The target is a SET domain-containing protein from Agaricomycetes.

Target sequence: MNNQPRQPAHWPQGLKYINSSCFHSSVIPSVRRHVQGSESSKTPGLSKKIQGPKVAIRAIANTAHPACGQFGLFAAQRIPPKTLIIEYIGEIHCDERPESDYDLSLYRFSDGLSIGIDATTVGNEARFVNDYRGIATKPNAAFSDEKDEGGTLRMIIRSGAQEIKKGEEILVSYGKSWWRARSET

Starting nanobody, numbered sequentially along the chain: QVQLVESGGGLVQAGGSLRLSCAASGRTSSIFAMGWFRQAPGKERDIVAAIFWSDGDTYYADSVKGRFTISRDNAKNTVYLQMNSLKPEDTAVYYCNAELRRGGRPSSKSSWGQGTQVTVSS

Structure prediction before any mutation:
């Protein structure tokens, strides 16, 4: 059994690359069932896994780019409009993480309990996506919370109304998901 | 660092209006967004509204949409919160916040004002 996902090119030292989100101990069983749904089984034999479009992590050398000296996420092929690009993978948790730069809100219960996905120390390529501001006039992709085929709640990045050309940076707006993660202080 | 100075709170009757101001000073070039949070008695601090520094795009909590308007004056490094049609449930301490930039995304680091009381009487 080989569960070790191969790291993409330019994956930084000190970050663990994972291909499915993991659960922090703050996620009690009832909350875990909420994320995974009432149907926890998956049916891969009924449908082939559809691999998302190829993406690449690249160092940013352009001094006009707000992330100069850091990384960005780029299309490694043409990405059609309205296409699921990649899932935002990290540690699913219910504890407060006010110090995390990589914590996104996944779900918020009516009593104020919040579920986040934190990609600070573990994750995938999606953690390198930058906000469009200072780079482009508008985003070309967006975060979206949705359920997968098996009913599991996830956060994904989906392209907008226009294609993303090979070599273009994938750019989102962090406003909604980032602010929701911070509303619990 | 960024320092924030708030003003404009007070007592107002339901249905009335208030305008909050928050002036930023210091390393204002590091600001990603500014906004307002509020904390009612016995409740957690929640976001009210935010404005992105580079393009002026805005975000509003559902509970204030259509009633509150956030704006900025770039020359004065000041944001404003115009609060109209105030309700007793808007009673809270309102805190100005500056979210700082880290590369191409917001950082968890931020600066906070000391807070200003808004009280809406019925």
């Amino acid at each position: 059994m080989n569960n070790q996902p191969r790291q993409p090119a330019h994956w930084p030292q000190g970050l663990k690359y994972i291909n499915s989100s993991c659960f922090h101990s703050s996620v009690i069983p009832s909350v875990r069932r909420h994320v995974q749904g009432s149907e926890s089984s998956k049916t891969p034999g009924l449908s082939k896994k559809i691999q998302g479009p190829k993406v690449a992590i690249r160092a940013i050398a352009n001094t006009a780019h707000p992330a100069c000296g850091q990384f960005g996420l780029f299309a490694a092929q043409r990405i059609p409009p309205k296409t699921l690009i990649i899932e935002y993978i990290g540690e699913i948790h219910c504890d407060e993480r006010p110090e995390s730069d990589y914590d996104l809100s996944l779900y918020r219960f009516s009593d104020g309990l919040s579920i986040g996905i934190d990609a600070t120390t573990v994750g995938n390529e999606a953690r390198f996506v930058n906000d469009y501001r200072g780079i482009a006039t508008k985003p070309n992709a967006a975060f979206s919370d949705e359920k997968d085929e098996g009913g599991t709640l996830r956060m994904i990045i989906r392209s907008g109304a226009q294609e993303i050309k090979k070599g273009e940076e994938i750019l989102v707006s962090y406003g909604k998901s980032w602010w929701r993660a911070r509303s619990e202080t | 660092q960024v320092q924030l100075v708030e003003s404009g709170g007070g007592l107002v009757q339901a249905g009335g209006s208030l305008r909050l101001s928050c002036a930023a000073s210091g390393r204002t070039s590091s600001i990603f967004a500014m906004g307002w949070f509020r904390q009612a008695p016995g409740k957690e601090r929640d976001i009210v509204a935010a404005i992105f520094w580079s393009d002026g795009d805005t975000y509003y909590a559902d509970s204030v949409k259509g009633r509150f308007t956030i704006s900025r004056d770039n020359a004065k490094n000041t944001v404003y919160l115009q609060m109209n049609s105030l309700k007793p449930e808007d009673t809270a301490v309102y805190y100005c916040n500056a979210e700082l930039r880290r590369g191409g995304r917001p950082s968890s680091k931020s600066s906070w004002g000391q807070g200003t009381q808004v009280t809406v009487s019925s």

Every structure and every change in binding described here is a computed prediction, not a measurement.

The first mutant, R105K/S107R in the binder's CDR3, is predicted to bind more loosely than the starting design, which remains the incumbent. R105 normally hydrogen-bonds to the backbone of target D101 and R127 and to target Y174, while lying against target Y102 and Y174. Binder S107 also hydrogen-bonds to target D101. Lysine keeps the charge but lacks arginine's flat, branched array of donors. The mutant cannot be placed reliably, however, and either mutation could be responsible.

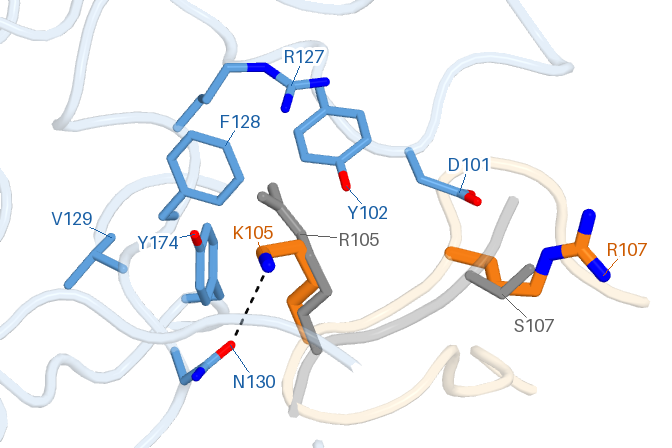
R105K/S107R near target D101, Y102, R127 and Y174, with old side chains gray, new ones orange and target residues blue. The close-ups each come from a single predicted structure, whose polar contacts are dashed; the text goes by what most predictions agree on, which may be fewer bonds.

With R105L in place, the binder is again expected to bind worse. No dependable complex emerges, but this single mutation does implicate position 105. Leucine cannot make arginine's side-chain hydrogen bonds, which probably help anchor the loop.

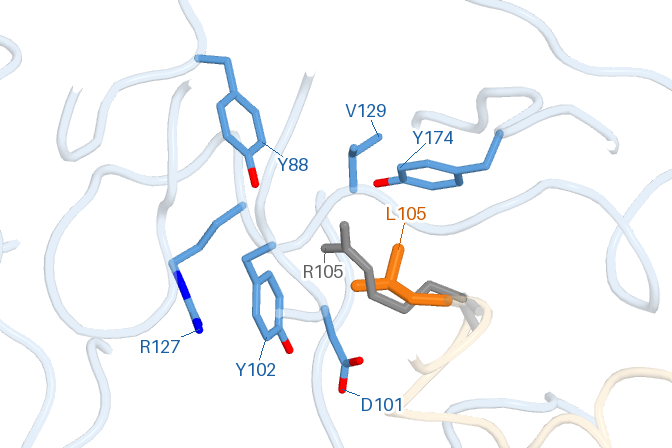
R105L with target D101, Y102, R127 and Y174.

F32Y, in CDR1, leaves the modelled hold on the target tighter. Phenylalanine simply rests against target D131, whereas tyrosine keeps that contact and adds a hydrogen bond. Giving the carboxylate a polar partner plausibly outweighs the packing lost between binder D55 and target R133, and between binder E99 and target W179. This mutant becomes the incumbent.

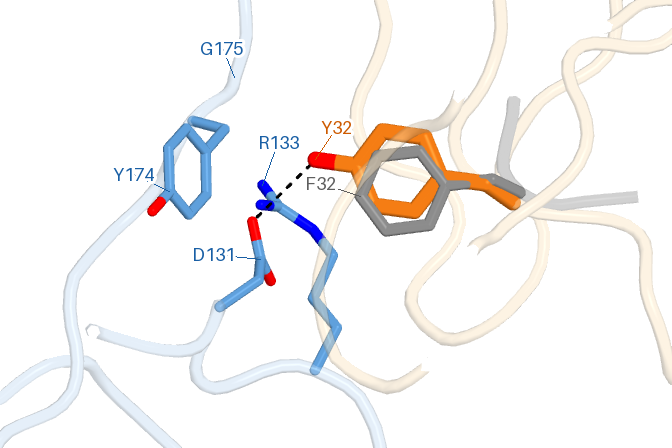
F32Y with target D131, R133 and G175.

Carrying R102N/S108R in CDR3, the binder improves in predicted binding, and both mutations are kept. Binder R102 forms a salt bridge with target D101 and contacts target Y102, while asparagine instead hydrogen-bonds to target Q70 and D101. At 108, arginine gives up serine's contacts with target E99 and one bond to target D101, but keeps the backbone bond to that residue. It also packs on target P98, bonds to the backbone of target S100 and pairs with target D103. Binder R101 gains a bond to the backbone of target P66. Relocating the positive charge may suit this acidic stretch, though neither mutation can be credited alone.

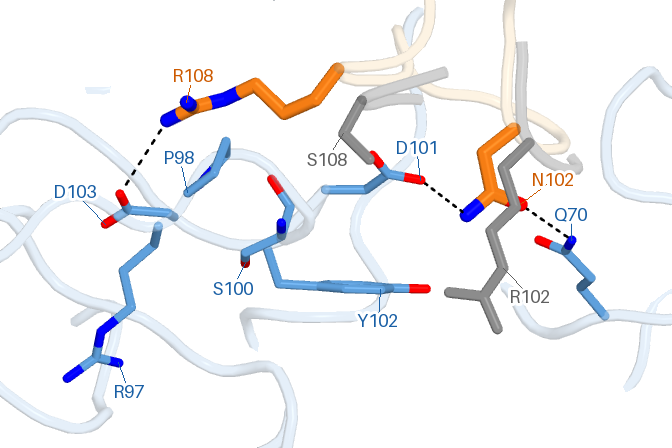
R102N/S108R with target Q70, P98, S100, D101 and D103.

For Y32V/R105K, predicted affinity is sharply down. Valine has neither the ring nor the hydroxyl with which Y32 engages target D131 and the backbone of target G175, and lysine again replaces the well-connected R105. With no trustworthy model of the complex, the damage cannot be apportioned.

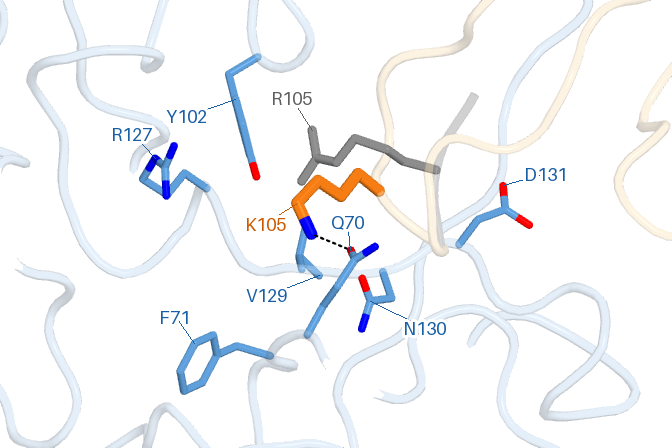
R105K with target Y102, R127 and D131.

In a word, the prediction for A50I/D57S in CDR2 is worse. Isoleucine extends alanine's packing from target W179 to W178 as well, but serine forfeits the incumbent's salt bridge from D57 to target K176 and only grazes target R133. Binder Y59 also loses contact with target W179. The missing charge, crowding by isoleucine, or both could be the cause.

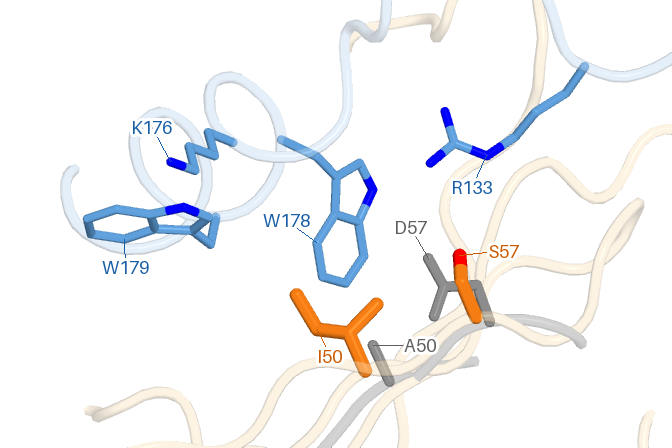
A50I/D57S with target R133, K176, W178 and W179.

The CDR2 mutant D55K is predicted to bind more loosely than the incumbent. Aspartate hydrogen-bonds to target Y132 and forms a salt bridge with target R133, whereas lysine merely brushes them. Binder D57 picks up a bond to target Y132, apparently without making up the loss. The likely lesson is that target R133 favors an opposite charge here.

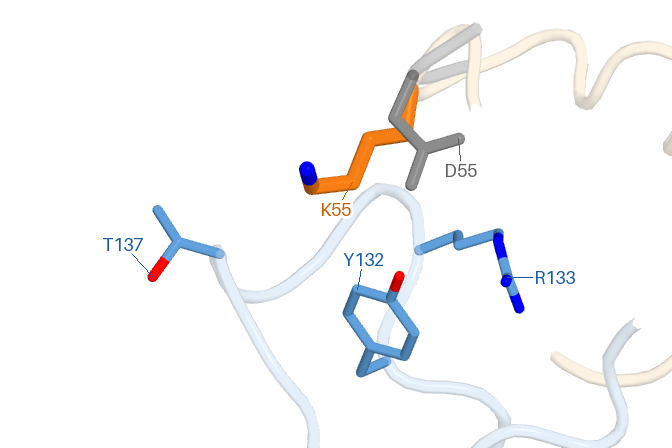
D55K with target Y132, R133 and T137.

With R105Y, the binder is expected to bind far worse. Tyrosine still packs against target Y102 and Y174 and hydrogen-bonds to the former. Gone are the positive charge and the bonds to target Y174 and the backbone of target D101 and R127. Aromatic packing appears to be a poor substitute for that polar network.

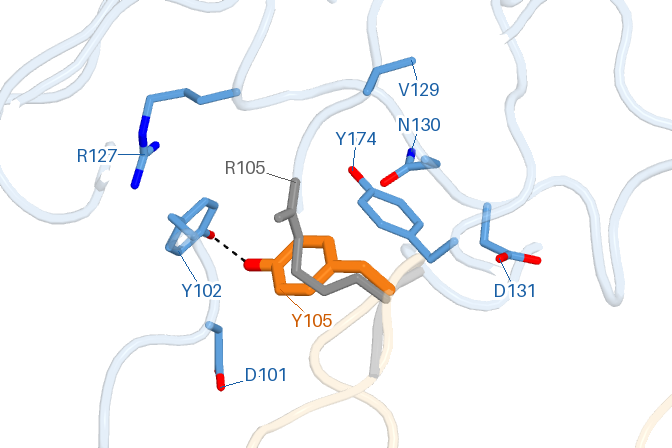
R105Y with target D101, Y102, R127 and Y174.

S54A/Y59H, in CDR2, tightens the computed hold and gives a new incumbent. Serine makes only glancing contact with target R133 and G134, while alanine packs against R133. Histidine, like tyrosine, lies on target W179. Elsewhere, binder A33 gains contact with target W178 and binder E99 with target R182, but binder S107 loses its bond to target D101 and binder R108 its salt bridge to target D103. The smaller side chains may let the binder settle differently, although these mixed changes do not clearly explain the gain.

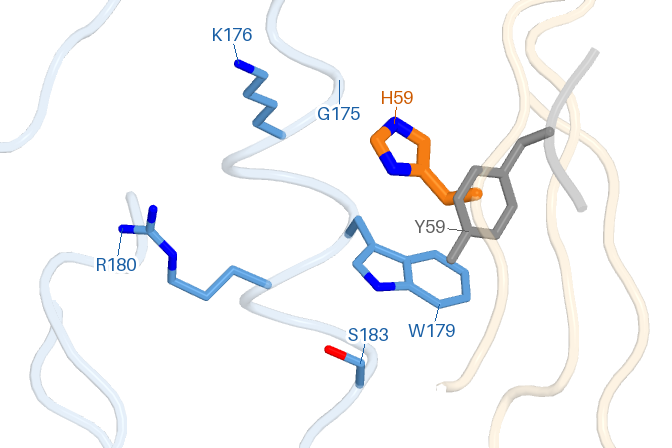
Y59H with target G175, K176 and W179.

Carrying G103S/R105I, the binder is impaired in predicted binding. Serine turns glycine's faint CDR3 contact into hydrogen bonds with target Q70 and the backbone of target F71. Isoleucine packs against target Y102, D103, L104 and Y174 but makes none of arginine's hydrogen bonds, and binder N102 loses its bonds to target Q70 and D101. Losing R105 is the natural suspect, though the effect of G103S is not separated from it.

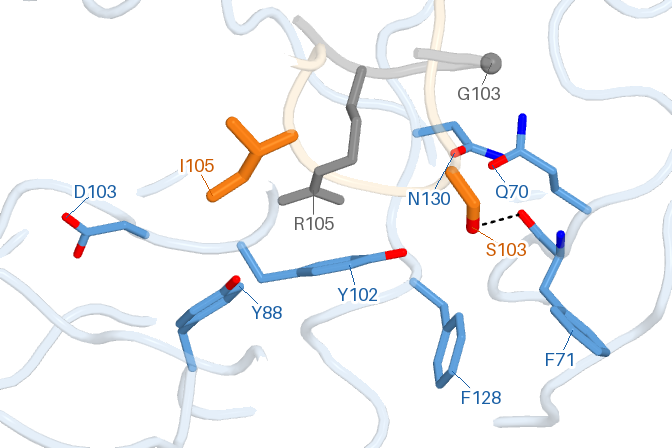
G103S/R105I with target Q70, F71, Y102 and D103.

Predicted affinity is down for A33M/H59S, which spans CDR1 and CDR2. Methionine still touches target W178 and serine still touches target W179, but binder Y32 and F52 both lose their packing on W178. A bulkier residue at 33 may displace its neighbors, or serine may cover W179 less well than a ring does.

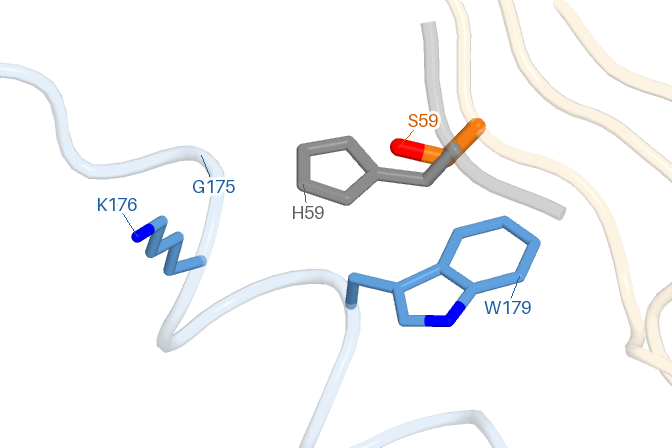
H59S with target G175, K176 and W179.

The short verdict on R105E is much worse predicted binding. Glutamate retains the packing on target Y102 and Y174 and even the hydrogen bond to Y174. It cannot donate to the backbone carbonyls of target D101 and R127, however, and it brings negative charge toward an acidic region. This suggests that those backbone bonds and the positive charge are central to arginine's value.

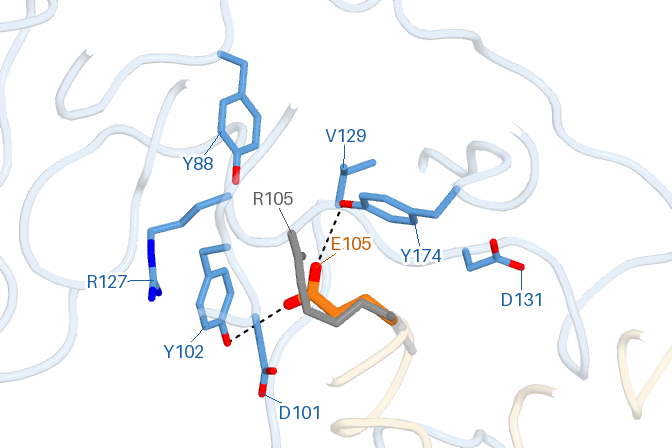
R105E with target D101, Y102, R127 and Y174.

The mutant N102P is predicted to bind far more loosely than the incumbent. Asparagine's hydrogen bonds to target Q70 and D101 give way to a backbone bond to Q70, and neighboring binder R101 switches from the backbone of target P66 to that of R133. Proline has no polar side chain and restricts the backbone, so it may both remove contacts and reshape CDR3.

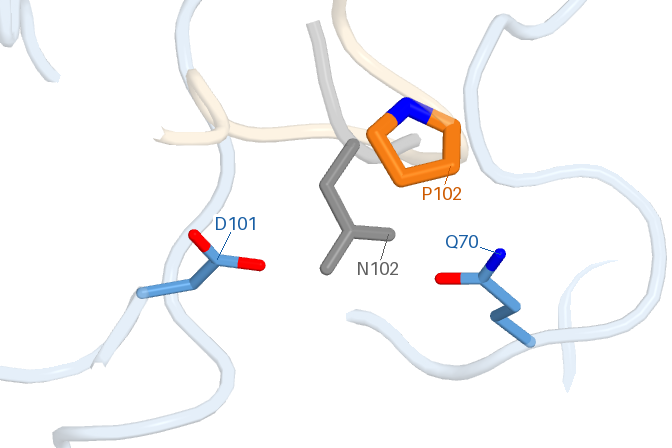
N102P with target Q70 and D101.

With H59F/G104D in place, binding is expected to be far worse. The incumbent's H59 lies on target W179, and its G104 forms a backbone-to-backbone hydrogen bond with target D131. Aspartate would add bulk and like charge beside D131, which seems more disruptive than exchanging rings at 59. That remains conjecture, since the mutations come together and yield no reliable binding geometry.

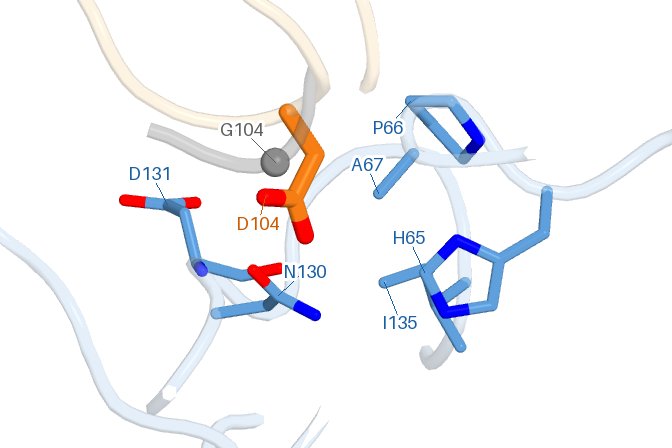
G104D with target P66, N130 and D131.

E99D/N102P, in CDR3, leaves the modelled hold looser. The shorter aspartate preserves glutamate's hydrogen bond and packing with target W178 and its salt bridge with target R182, losing only the packing on R182. Proline again gives up the bond to target D101. The decline is milder than with N102P alone, so E99D may partly compensate, though the contacts do not show how.

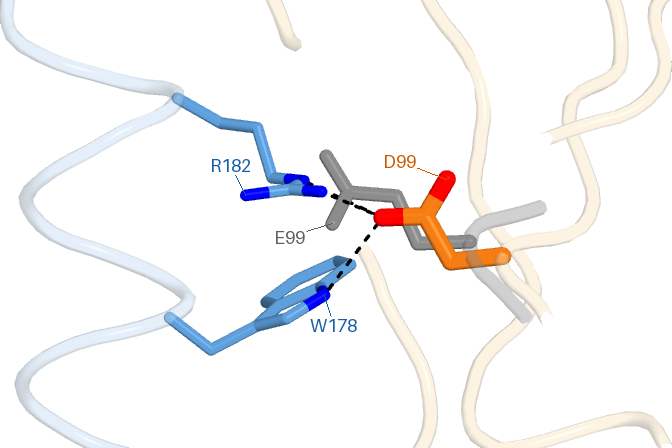
E99D with target W178 and R182.

The best design overall carries F32Y/S54A/Y59H/R102N/S108R. It is predicted to bind far better than the start, with a confidently modelled interface.

Its sequence is: QVQLVESGGGLVQAGGSLRLSCAASGRTSSIYAMGWFRQAPGKERDIVAAIFWADGDTHYADSVKGRFTISRDNAKNTVYLQMNSLKPEDTAVYYCNAELRNGGRPSRKSSWGQGTQVTVSS

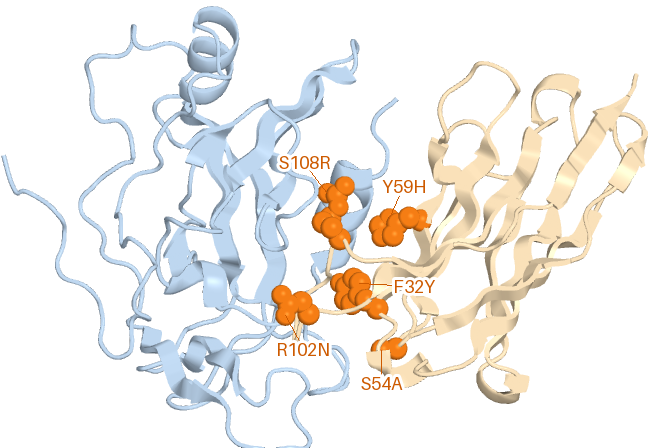
The whole final complex, with the target pale blue, the binder pale orange and side chains that differ from the start as orange spheres.

The predictions favor a binder whose CDR3 is anchored by hydrogen bonds. Above all, they favor arginine at 105, reaching the backbone of target D101 and R127 while lying against target Y102 and Y174. Every mutant that replaces it fares worse, whether the substitute is aliphatic, aromatic, acidic or, in paired mutations, lysine. Glycine at 104 is best left to pair with the backbone of target D131. Asparagine at 102 and arginine at 108 are favored as a pair, and proline at 102 should be avoided.

Around target D131 and R133, the models prefer tyrosine at binder position 32, offering both a ring and a hydroxyl, and aspartate rather than lysine at 55. Target W178 and W179 are covered by binder A33, I47, A50, F52, H59 and P106, with an acidic residue at 99 meeting target R182. Alanine at 54 with histidine at 59 is favored, while enlarging 33 or 50 is disfavored, though only on the evidence of paired mutations. Throughout, extra packing is not predicted to repay the loss of a well-placed hydrogen-bond network or complementary charge.